Scientist: The target is a bacterial outer membrane lipoprotein BamD-like domain-containing protein.

Target sequence: MEGYLSKKEFRAFLEMGLARVAFMNKKWADAEQIYTRVVERYPDTSAAPEALYWRAVSHYKATNDHTVLGEVAEEFKQKYQDNIWAEKASVWGH

Starting antibody Fv, numbered sequentially along each chain: VH: EVQLVESGGGLVQPGGSLRLSCAASGFTLSSYYMHWVRQAPGKGLEWVAYIRTSFGRTSYADSVKGRFTISADTSKNTAYLQMNSLRAEDTAVYYCARLRGTSSLVRSFDYWGQGTLVTVSS VL: DIQMTQSPSSLSASVGDRVTITCRASQSIYDRVAWYQQKPGKAPKLLIYSADILQSGVPSRFSGSGSGTDFTLTISSLQPEDFATYYCQQGYGNTYTFGQGTKVEIK

Co-folded model of the target and the binder:
């Protein structure tokens, strides 16, 4: 299975692992930066919707700015409407 | 194609008022943070204000609070800057700028208008 | 407000030179830095956002680095069209602050 990932999908997968390690170590700003890289450099990969979700959570953890969550819920409606991460993010909207 | 076109600049006396317009095309203005950034002649860039209409959010630089009001008319896809009690130090080219993306997670300005000159002089 | 201090204020360079411009924030702003190029009579143009991500359509000779308080814009091989003024910008919290600018001139 792993041997059939595109180069972009594989690189995004590796970045997600690094971001998760940073997040688990409570390095919220570092996690946000890595997730940002996935969203902006690999937007067409399966990782991008998940990265957008955890970027928002990481930003909230780093800054206590809860308003970003509603903005991200709106972004999911425009970019990734039919994705499990859009459904998860929808609880932040409305 | 994304475009921003400012208008409404001109010469005004100290204490006067002007309203600037930023006509947007190629995107839905209400889905983005829209900003005003100004540049005095020969000087650097100074952020002025932002609006996000879909969330009812505005913010102002301290130098303009109480004097300037940012607003938008979503039916015209246009943002406005109402400038009252103008001072000589408000003399600048005023740019309309769009925040990259529809969230505030990436805080950079990806599209700018051409600017409109406001001159405050007696 | 968060102060952004650029260095140098100006520099003279030749085509082909490697140019480095730095920006220091008065407090940690994580990766909340953008870099802009501005030519006389024109609006600023976004080059780099989130400290190190190249904006689409910007030549790869431009790069950004840094996090926390210290940030760098690098032009690996200066071209004739790169003579301009460069600004860093922070977008942390509810405020946006620009550096004072760095003018890159022909030597």
């Amino acid at each position: 299975m792993e041997g059939y990932l595109s180069k972009k999908e594989f690189r995004a997968f590796l970045e997600m692992g690094l971001a998760r390690v940073a997040f688990m170590n409570k390095k919220w700003a570092d996690a946000e930066q890595i997730y940002t890289r996935v969203v902006e450099r690999y937007p067409d990969t399966s990782a991008a919707p998940e990265a957008l979700y955890w970027r928002a959570v990481s930003h909230y953890k780093a800054t206590n700015d809860h308003t970003v969550l509603g903005e991200v819920a709106e972004e999911f409606k425009q970019k990734y409407q039919d994705n499990i991460w859009a459904e998860k993010a929808s609880v932040w909207g409305h | 194609e994304v475009q921003l076109v400012e208008s409404g600049g001109g010469l005004v006396q100290p204490g006067g008022s002007l309203r600037l317009s930023c006509a947007a095309s190629g995107f839905t203005l209400s889905s983005y943070y829209m900003h005003w950034v100004r540049q005095a002649p020969g000087k650097g860039l100074e952020w002025v204000a932002y609006i996000r209409t879909s969330f009812g959010r505005t913010s102002y630089a301290d130098s303009v609070k109480g004097r300037f009001t940012i607003s938008a008319d979503t039916s015209k896809n246009t943002a406005y800057l109402q400038m009252n009690s103008l001072r000589a130090e408000d003399t600048a080219v005023y740019y309309c700028a769009r925040l990259r993306g529809t969230s505030s997670l990436v805080r950079s300005f990806d599209y700018w208008g051409q600017g409109t000159l406001v001159t405050v002089s007696s | 407000d968060i102060q952004m201090t650029q260095s140098p204020s100006s520099l003279s360079a030749s085509v082909g030179d490697r140019v480095t411009i730095t920006c220091r924030a008065s407090q940690s702003i994580y990766d909340r830095v953008a870099w802009y190029q501005q030519k006389p009579g024109k609006a600023p143009k976004l080059l780099i956002y989130s400290a190190d991500i190249l904006q689409s359509g910007v030549p790869s000779r431009f790069s950004g680095s840094g996090s926390g308080t210290d940030f760098t814009l690098t032009i690996s091989s200066l071209q004739p069209e790169d003579f301009a003024t460069y600004y860093c910008q922070q977008g942390y919290g509810n405020t946006y602050t620009f550096g004072q600018g760095t003018k890159v001139e022909i030597k």

Colleague: All structures here are computed rather than measured, as is every verdict on whether a swap helps, harms or maintains binding.

Scientist: What does VL Y30H, in CDR-L1, do?

Colleague: It underperforms badly in silico against the starting design, our incumbent. The tyrosine rests against target A29, while the mutant has no reliable pose. Histidine is smaller and more polar, so it may cover that nonpolar spot poorly.

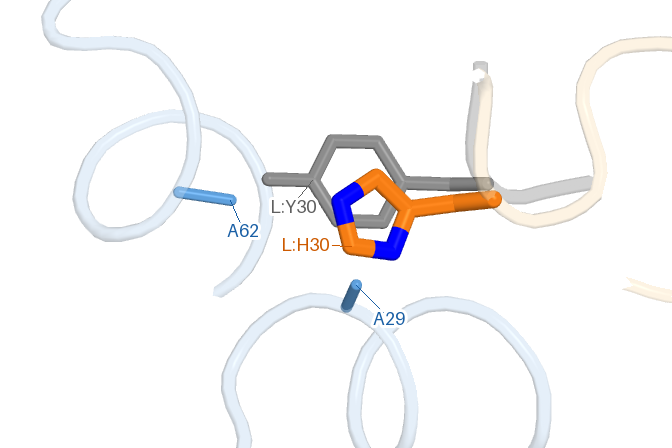
VL Y30H overlaid on the incumbent's pose near target A29 and A62, with the old side chain gray, the new one orange and target residues blue. In every panel, a dashed line is a polar contact in that particular model; a bond that most other predictions lack is treated as absent in the text.

Scientist: How about VH F55Q in CDR-H2 with VL I53L in CDR-L2?

Colleague: Predicted binding is essentially unchanged, so the incumbent stays. VH F55 packs against target G70 and E71, whereas glutamine only grazes them and T67. The VL leucine keeps isoleucine's contact with target E40 and adds R41. Either both swaps are mild or their effects cancel.

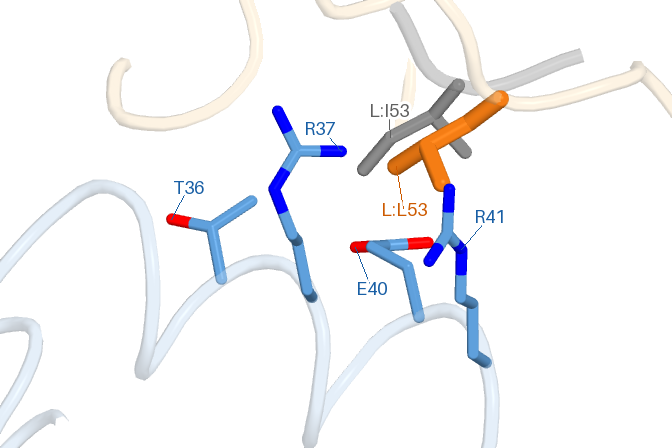
VL I53L with target T36, R37, E40 and R41.

Scientist: And VH R100T in CDR-H3 with VL D52Q in CDR-L2?

Colleague: That mutant is predicted to bind far more weakly. VH R100 forms a salt bridge with target E40, while VL D52 forms one with target R37 and a backbone hydrogen bond with R41. No dependable pose emerges for the mutant. Neutral side chains cannot keep those charge pairs, but either loss could be responsible.

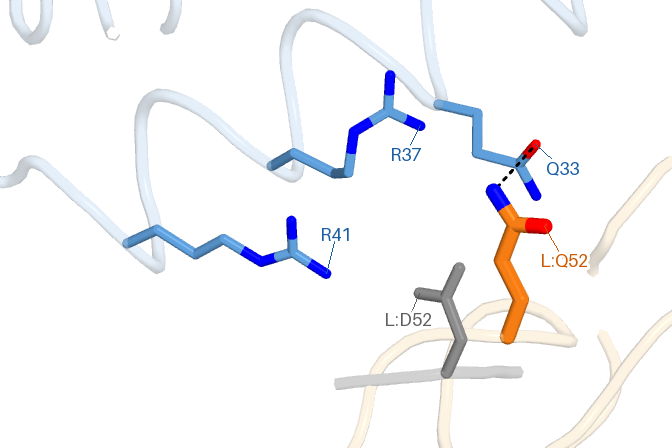
VL D52Q with target Q33, R37 and R41.

Scientist: What happens with VH S103R in CDR-H3 and VL Y49H in the framework?

Colleague: Together they are predicted to be severely damaging. The serine lies against target E71 and hydrogen-bonds to E75; the tyrosine touches and hydrogen-bonds to target E40. The mutant's placement is uncertain. Arginine might be too bulky despite the nearby acids, or histidine too short to reach E40.

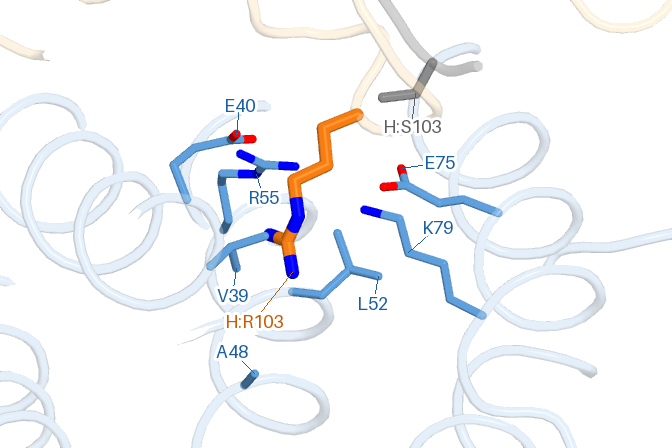
VH S103R overlaid on the incumbent's pose near target E40, R55 and E75.

Scientist: Take VH R57G, in CDR-H2, with VL D52S.

Colleague: Predicted binding is sharply reduced. VH R57 lies along target T67, hydrogen-bonds to it and forms a salt bridge with E71. Glycine has no side chain for that work, and serine gives up VL D52's charge pairing with target R37. Both are plausible culprits, with no trustworthy pose to inspect.

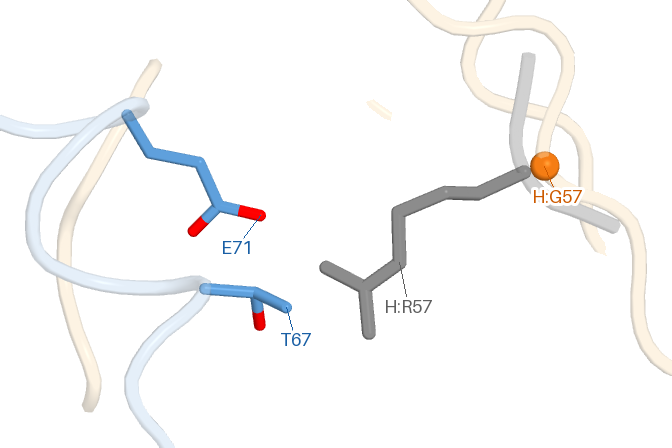
VH R57G overlaid on the incumbent's pose near target T67 and E71.

Scientist: What about VH L105H, in CDR-H3, with VL Y49D?

Colleague: In silico, it falls far short of the incumbent. The leucine nestles against target R55, H59 and V68, and the mutant cannot be placed with confidence. Histidine may be too polar for that patch, while aspartate could repel target E40, the tyrosine's former partner.

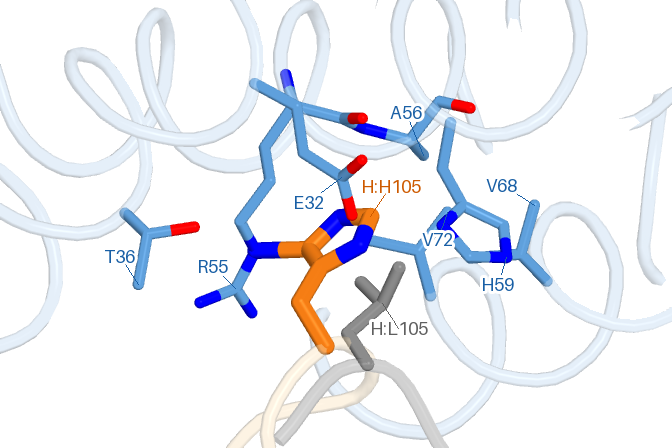
VH L105H with target R55, A56, H59 and V68.

Scientist: And VH L105E with VL I53L?

Colleague: Much weaker binding is predicted, again without a credible pose. VL I53L, beside target E40, appeared in a tolerated mutant, so suspicion falls on the glutamate. Burying a charge against target V68 would be costly, even with R55 nearby.

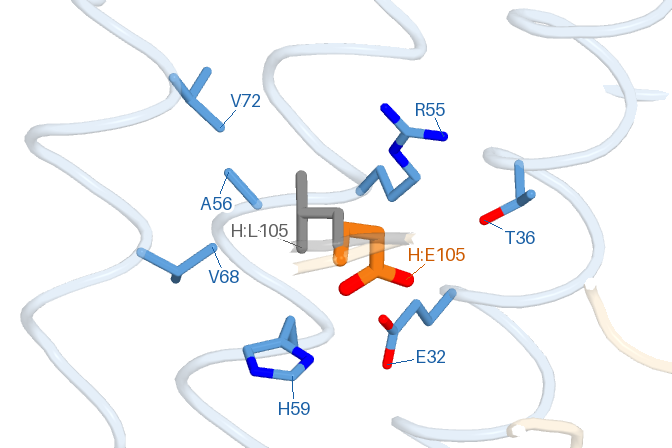
VH L105E overlaid on the incumbent's pose near target R55, H59 and V68.

Scientist: How does VL Y92F, in CDR-L3, fare?

Colleague: It is predicted to be tolerated, without displacing the incumbent. Tyrosine just brushes target T63, and phenylalanine sits more fully against it. The hydroxyl seems dispensable, and the closer contact brings no evident gain.

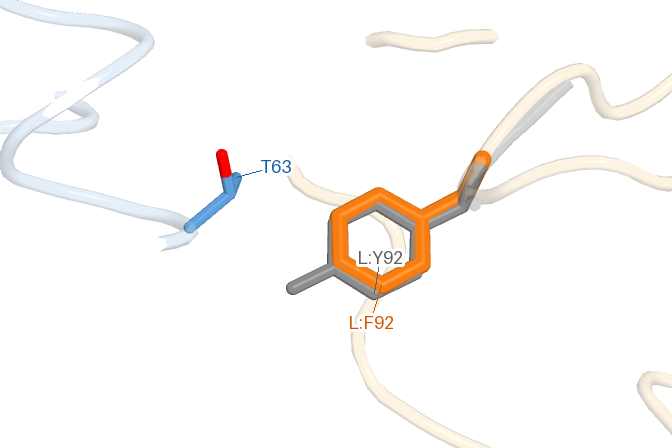
VL Y92F with target T63.

Scientist: What does VH R57N do alone?

Colleague: It heavily underperforms in silico, and its pose is unresolved. Asparagine can hydrogen-bond, but lacks arginine's reach along target T67 and its charge for E71. With no accompanying swap, this shows that VH R57 matters to the prediction.

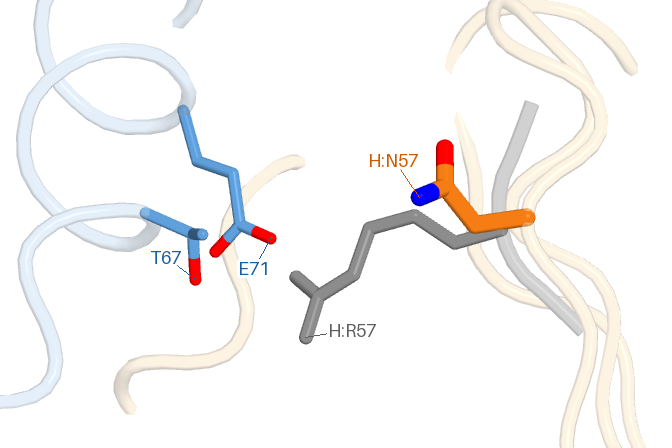
VH R57N overlaid on the incumbent's pose near target T67 and E71.

Scientist: And VL Y30K?

Colleague: Predicted binding drops steeply, leaving no firm pose. Flexible, charged lysine replaces the ring resting on target A29. Taken with histidine, this suggests a need for tyrosine's broad surface, though so modest a contact hardly explains the size of the loss.

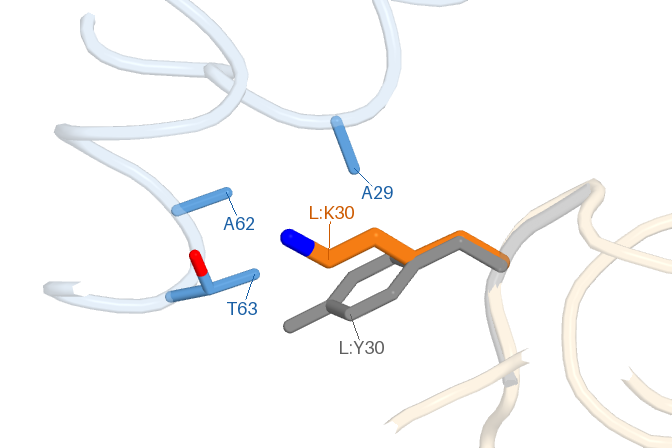
VL Y30K overlaid on the incumbent's pose near target A29, A62 and T63.

Scientist: What about VH L105A?

Colleague: The swap is predicted to be highly damaging. No convincing pose is found, but alanine is presumably too short to fill the space against target R55, H59 and V68. Alongside the histidine and glutamate mutants, it suggests this site wants both bulk and nonpolar character.

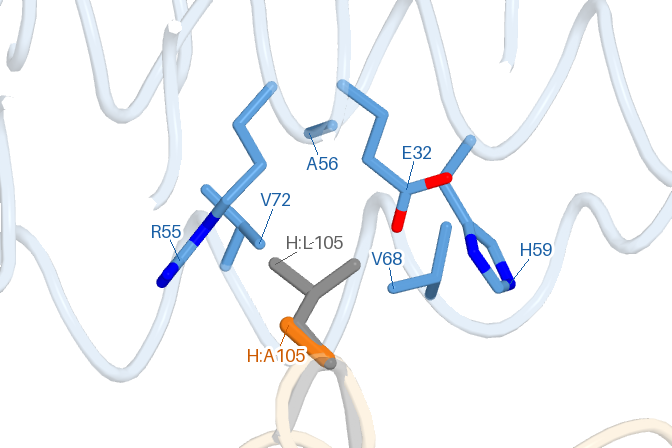
VH L105A overlaid on the incumbent's pose near target R55, H59 and V68.

Scientist: How does VL R32N, in CDR-L1, do with VL Y49R?

Colleague: This mutant is predicted to bind far more tightly and becomes the incumbent, carrying both swaps forward. VL R49 forms a salt bridge with target E40, where tyrosine offered packing and a hydrogen bond. VL N32 hydrogen-bonds to target Q33, giving up arginine's salt bridge to E32 and hydrogen bond to H59.

Meanwhile, VH R107 takes over target E32, VH R57 pairs with target D65, and VH F55 reaches target T67, although VL D31 leaves target Q33. Better charge matching across the interface may explain the gain, but neither swap can be credited alone.

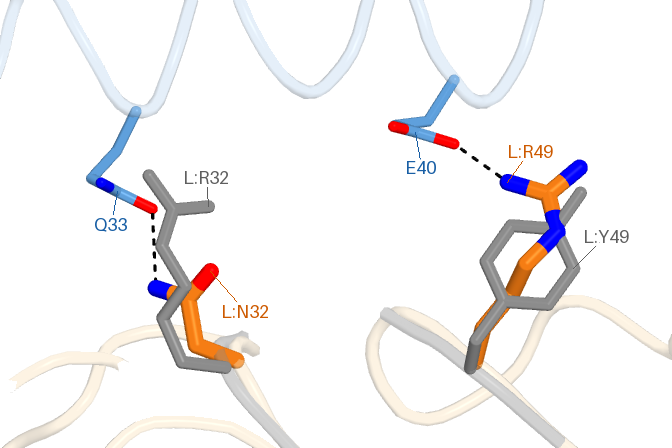
VL R32N and VL Y49R with target Q33 and E40, the old binder overlaid on the new pose.

Scientist: What does VH T102L, in CDR-H3, do?

Colleague: Predicted binding stays about level, and the incumbent holds. Threonine hydrogen-bonds to the backbone of target E75, whereas leucine leans against E75 and Q78. The added packing may simply offset the lost bond.

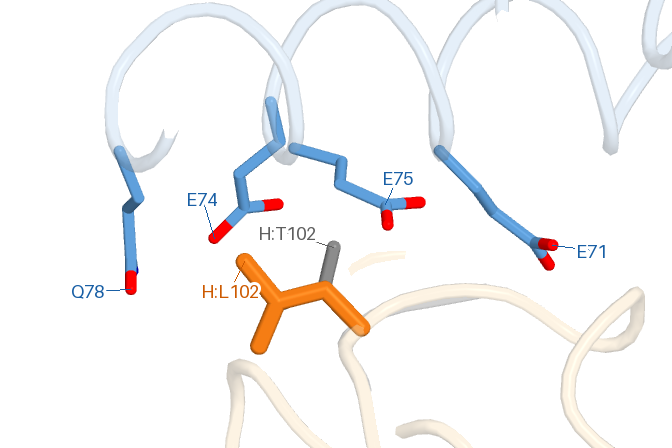
VH T102L with target E71, E74, E75 and Q78.

Scientist: And VH S104H, in the same loop?

Colleague: It matches the incumbent in silico and is not kept. Serine hydrogen-bonds to target E71 through its side chain and backbone. Histidine preserves both links, hydrogen-bonds to target H59 and packs against H59 and V68. Nearby, VH S31 and T102 reach target E74, and VH R57 trades packing on target T67 for a hydrogen bond. The extra contacts leave the flat result unexplained.

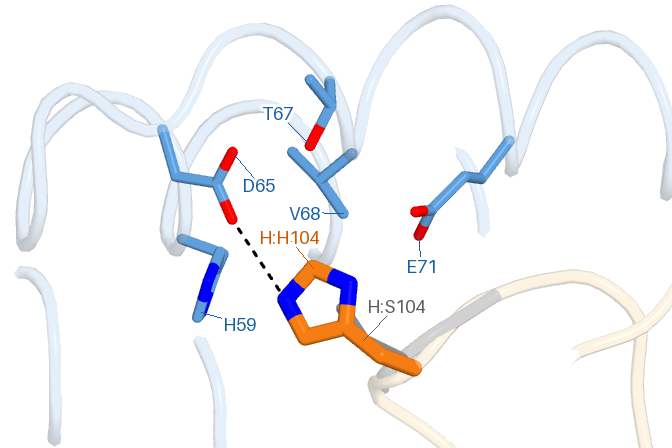
VH S104H with target H59, D65, T67, V68 and E71.

Scientist: What about VH S104K?

Colleague: Predicted binding is improved, making this the new incumbent. Lysine keeps the backbone hydrogen bond to target E71 and exchanges serine's side-chain bond for a salt bridge with D65, in a target loop. VH T102 also settles against target E74. Since histidine gains that contact too without benefit, the new charge pair is the likelier cause.

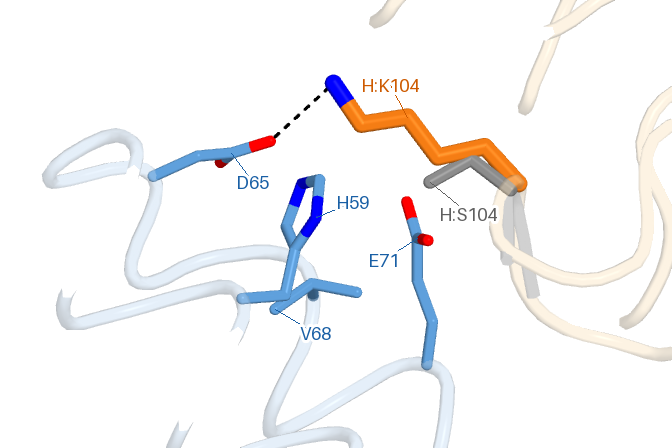
VH S104K with target H59, D65, V68 and E71.

Scientist: How does VL I53V fare?

Colleague: It outperforms the incumbent in silico and takes its place. Valine packs against target E40 and R41, just as isoleucine does by now, while VL S50 newly touches E40. The shorter side chain may let the loop sit closer, though its own contacts don't explain the gain.

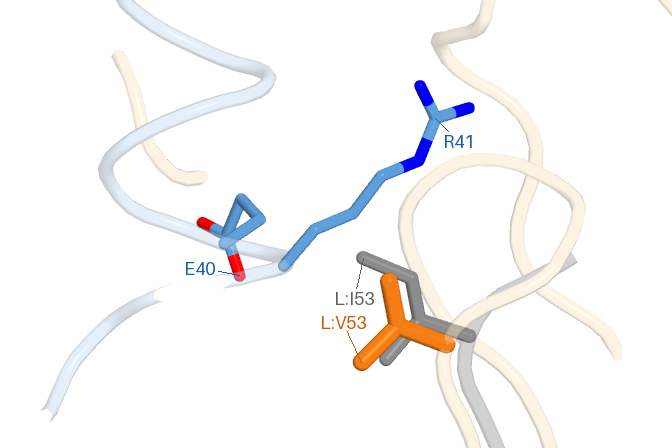
VL I53V with target E40 and R41.

Scientist: Which design is best overall?

Colleague: The one carrying VH S104K with VL R32N, Y49R and I53V. It has a confidently modelled interface and is predicted to bind far more tightly than the start.

Final sequences: VH: EVQLVESGGGLVQPGGSLRLSCAASGFTLSSYYMHWVRQAPGKGLEWVAYIRTSFGRTSYADSVKGRFTISADTSKNTAYLQMNSLRAEDTAVYYCARLRGTSKLVRSFDYWGQGTLVTVSS VL: DIQMTQSPSSLSASVGDRVTITCRASQSIYDNVAWYQQKPGKAPKLLIRSADVLQSGVPSRFSGSGSGTDFTLTISSLQPEDFATYYCQQGYGNTYTFGQGTKVEIK

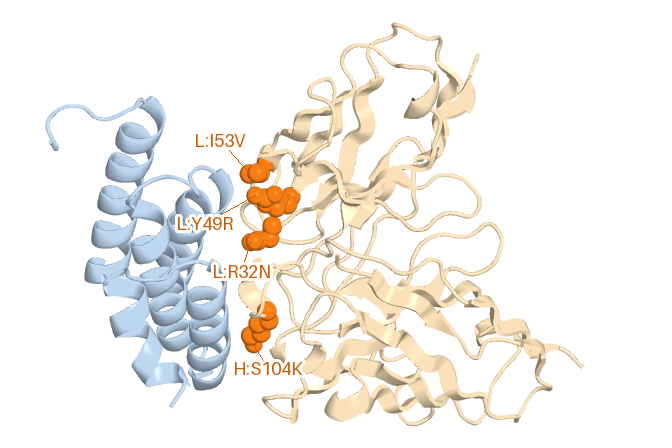
The whole final complex, target pale blue and binder pale orange, with side chains that differ from the start as orange spheres.

Scientist: What does this target want from a binder?

Colleague: The predictions favor positive charges facing its acidic residues: VH R57 for target D65 and E71, VH K104 for D65, VH R107 for E32, and VH R100 with VL R49 for E40. Target R41 is met by the acidic VL D31 and D52. Of these binder positions, only VH 57 and 104 are tested singly.

They also favor a bulky nonpolar leucine at VH 105 against target R55, H59 and V68, and a compact valine at VL 53. VL 30 prefers tyrosine, which ends up against target D30 and Q33, beside neutral VL N32 bonding to Q33. VH 102 and VL 92 allow some latitude.

Avoid shortening and neutralizing VH R57, shrinking VH L105 or making it polar, and putting histidine or lysine at VL 30. Be wary of stripping charge from VH R100 or VL D52, and of assuming that extra contacts mean tighter predicted binding.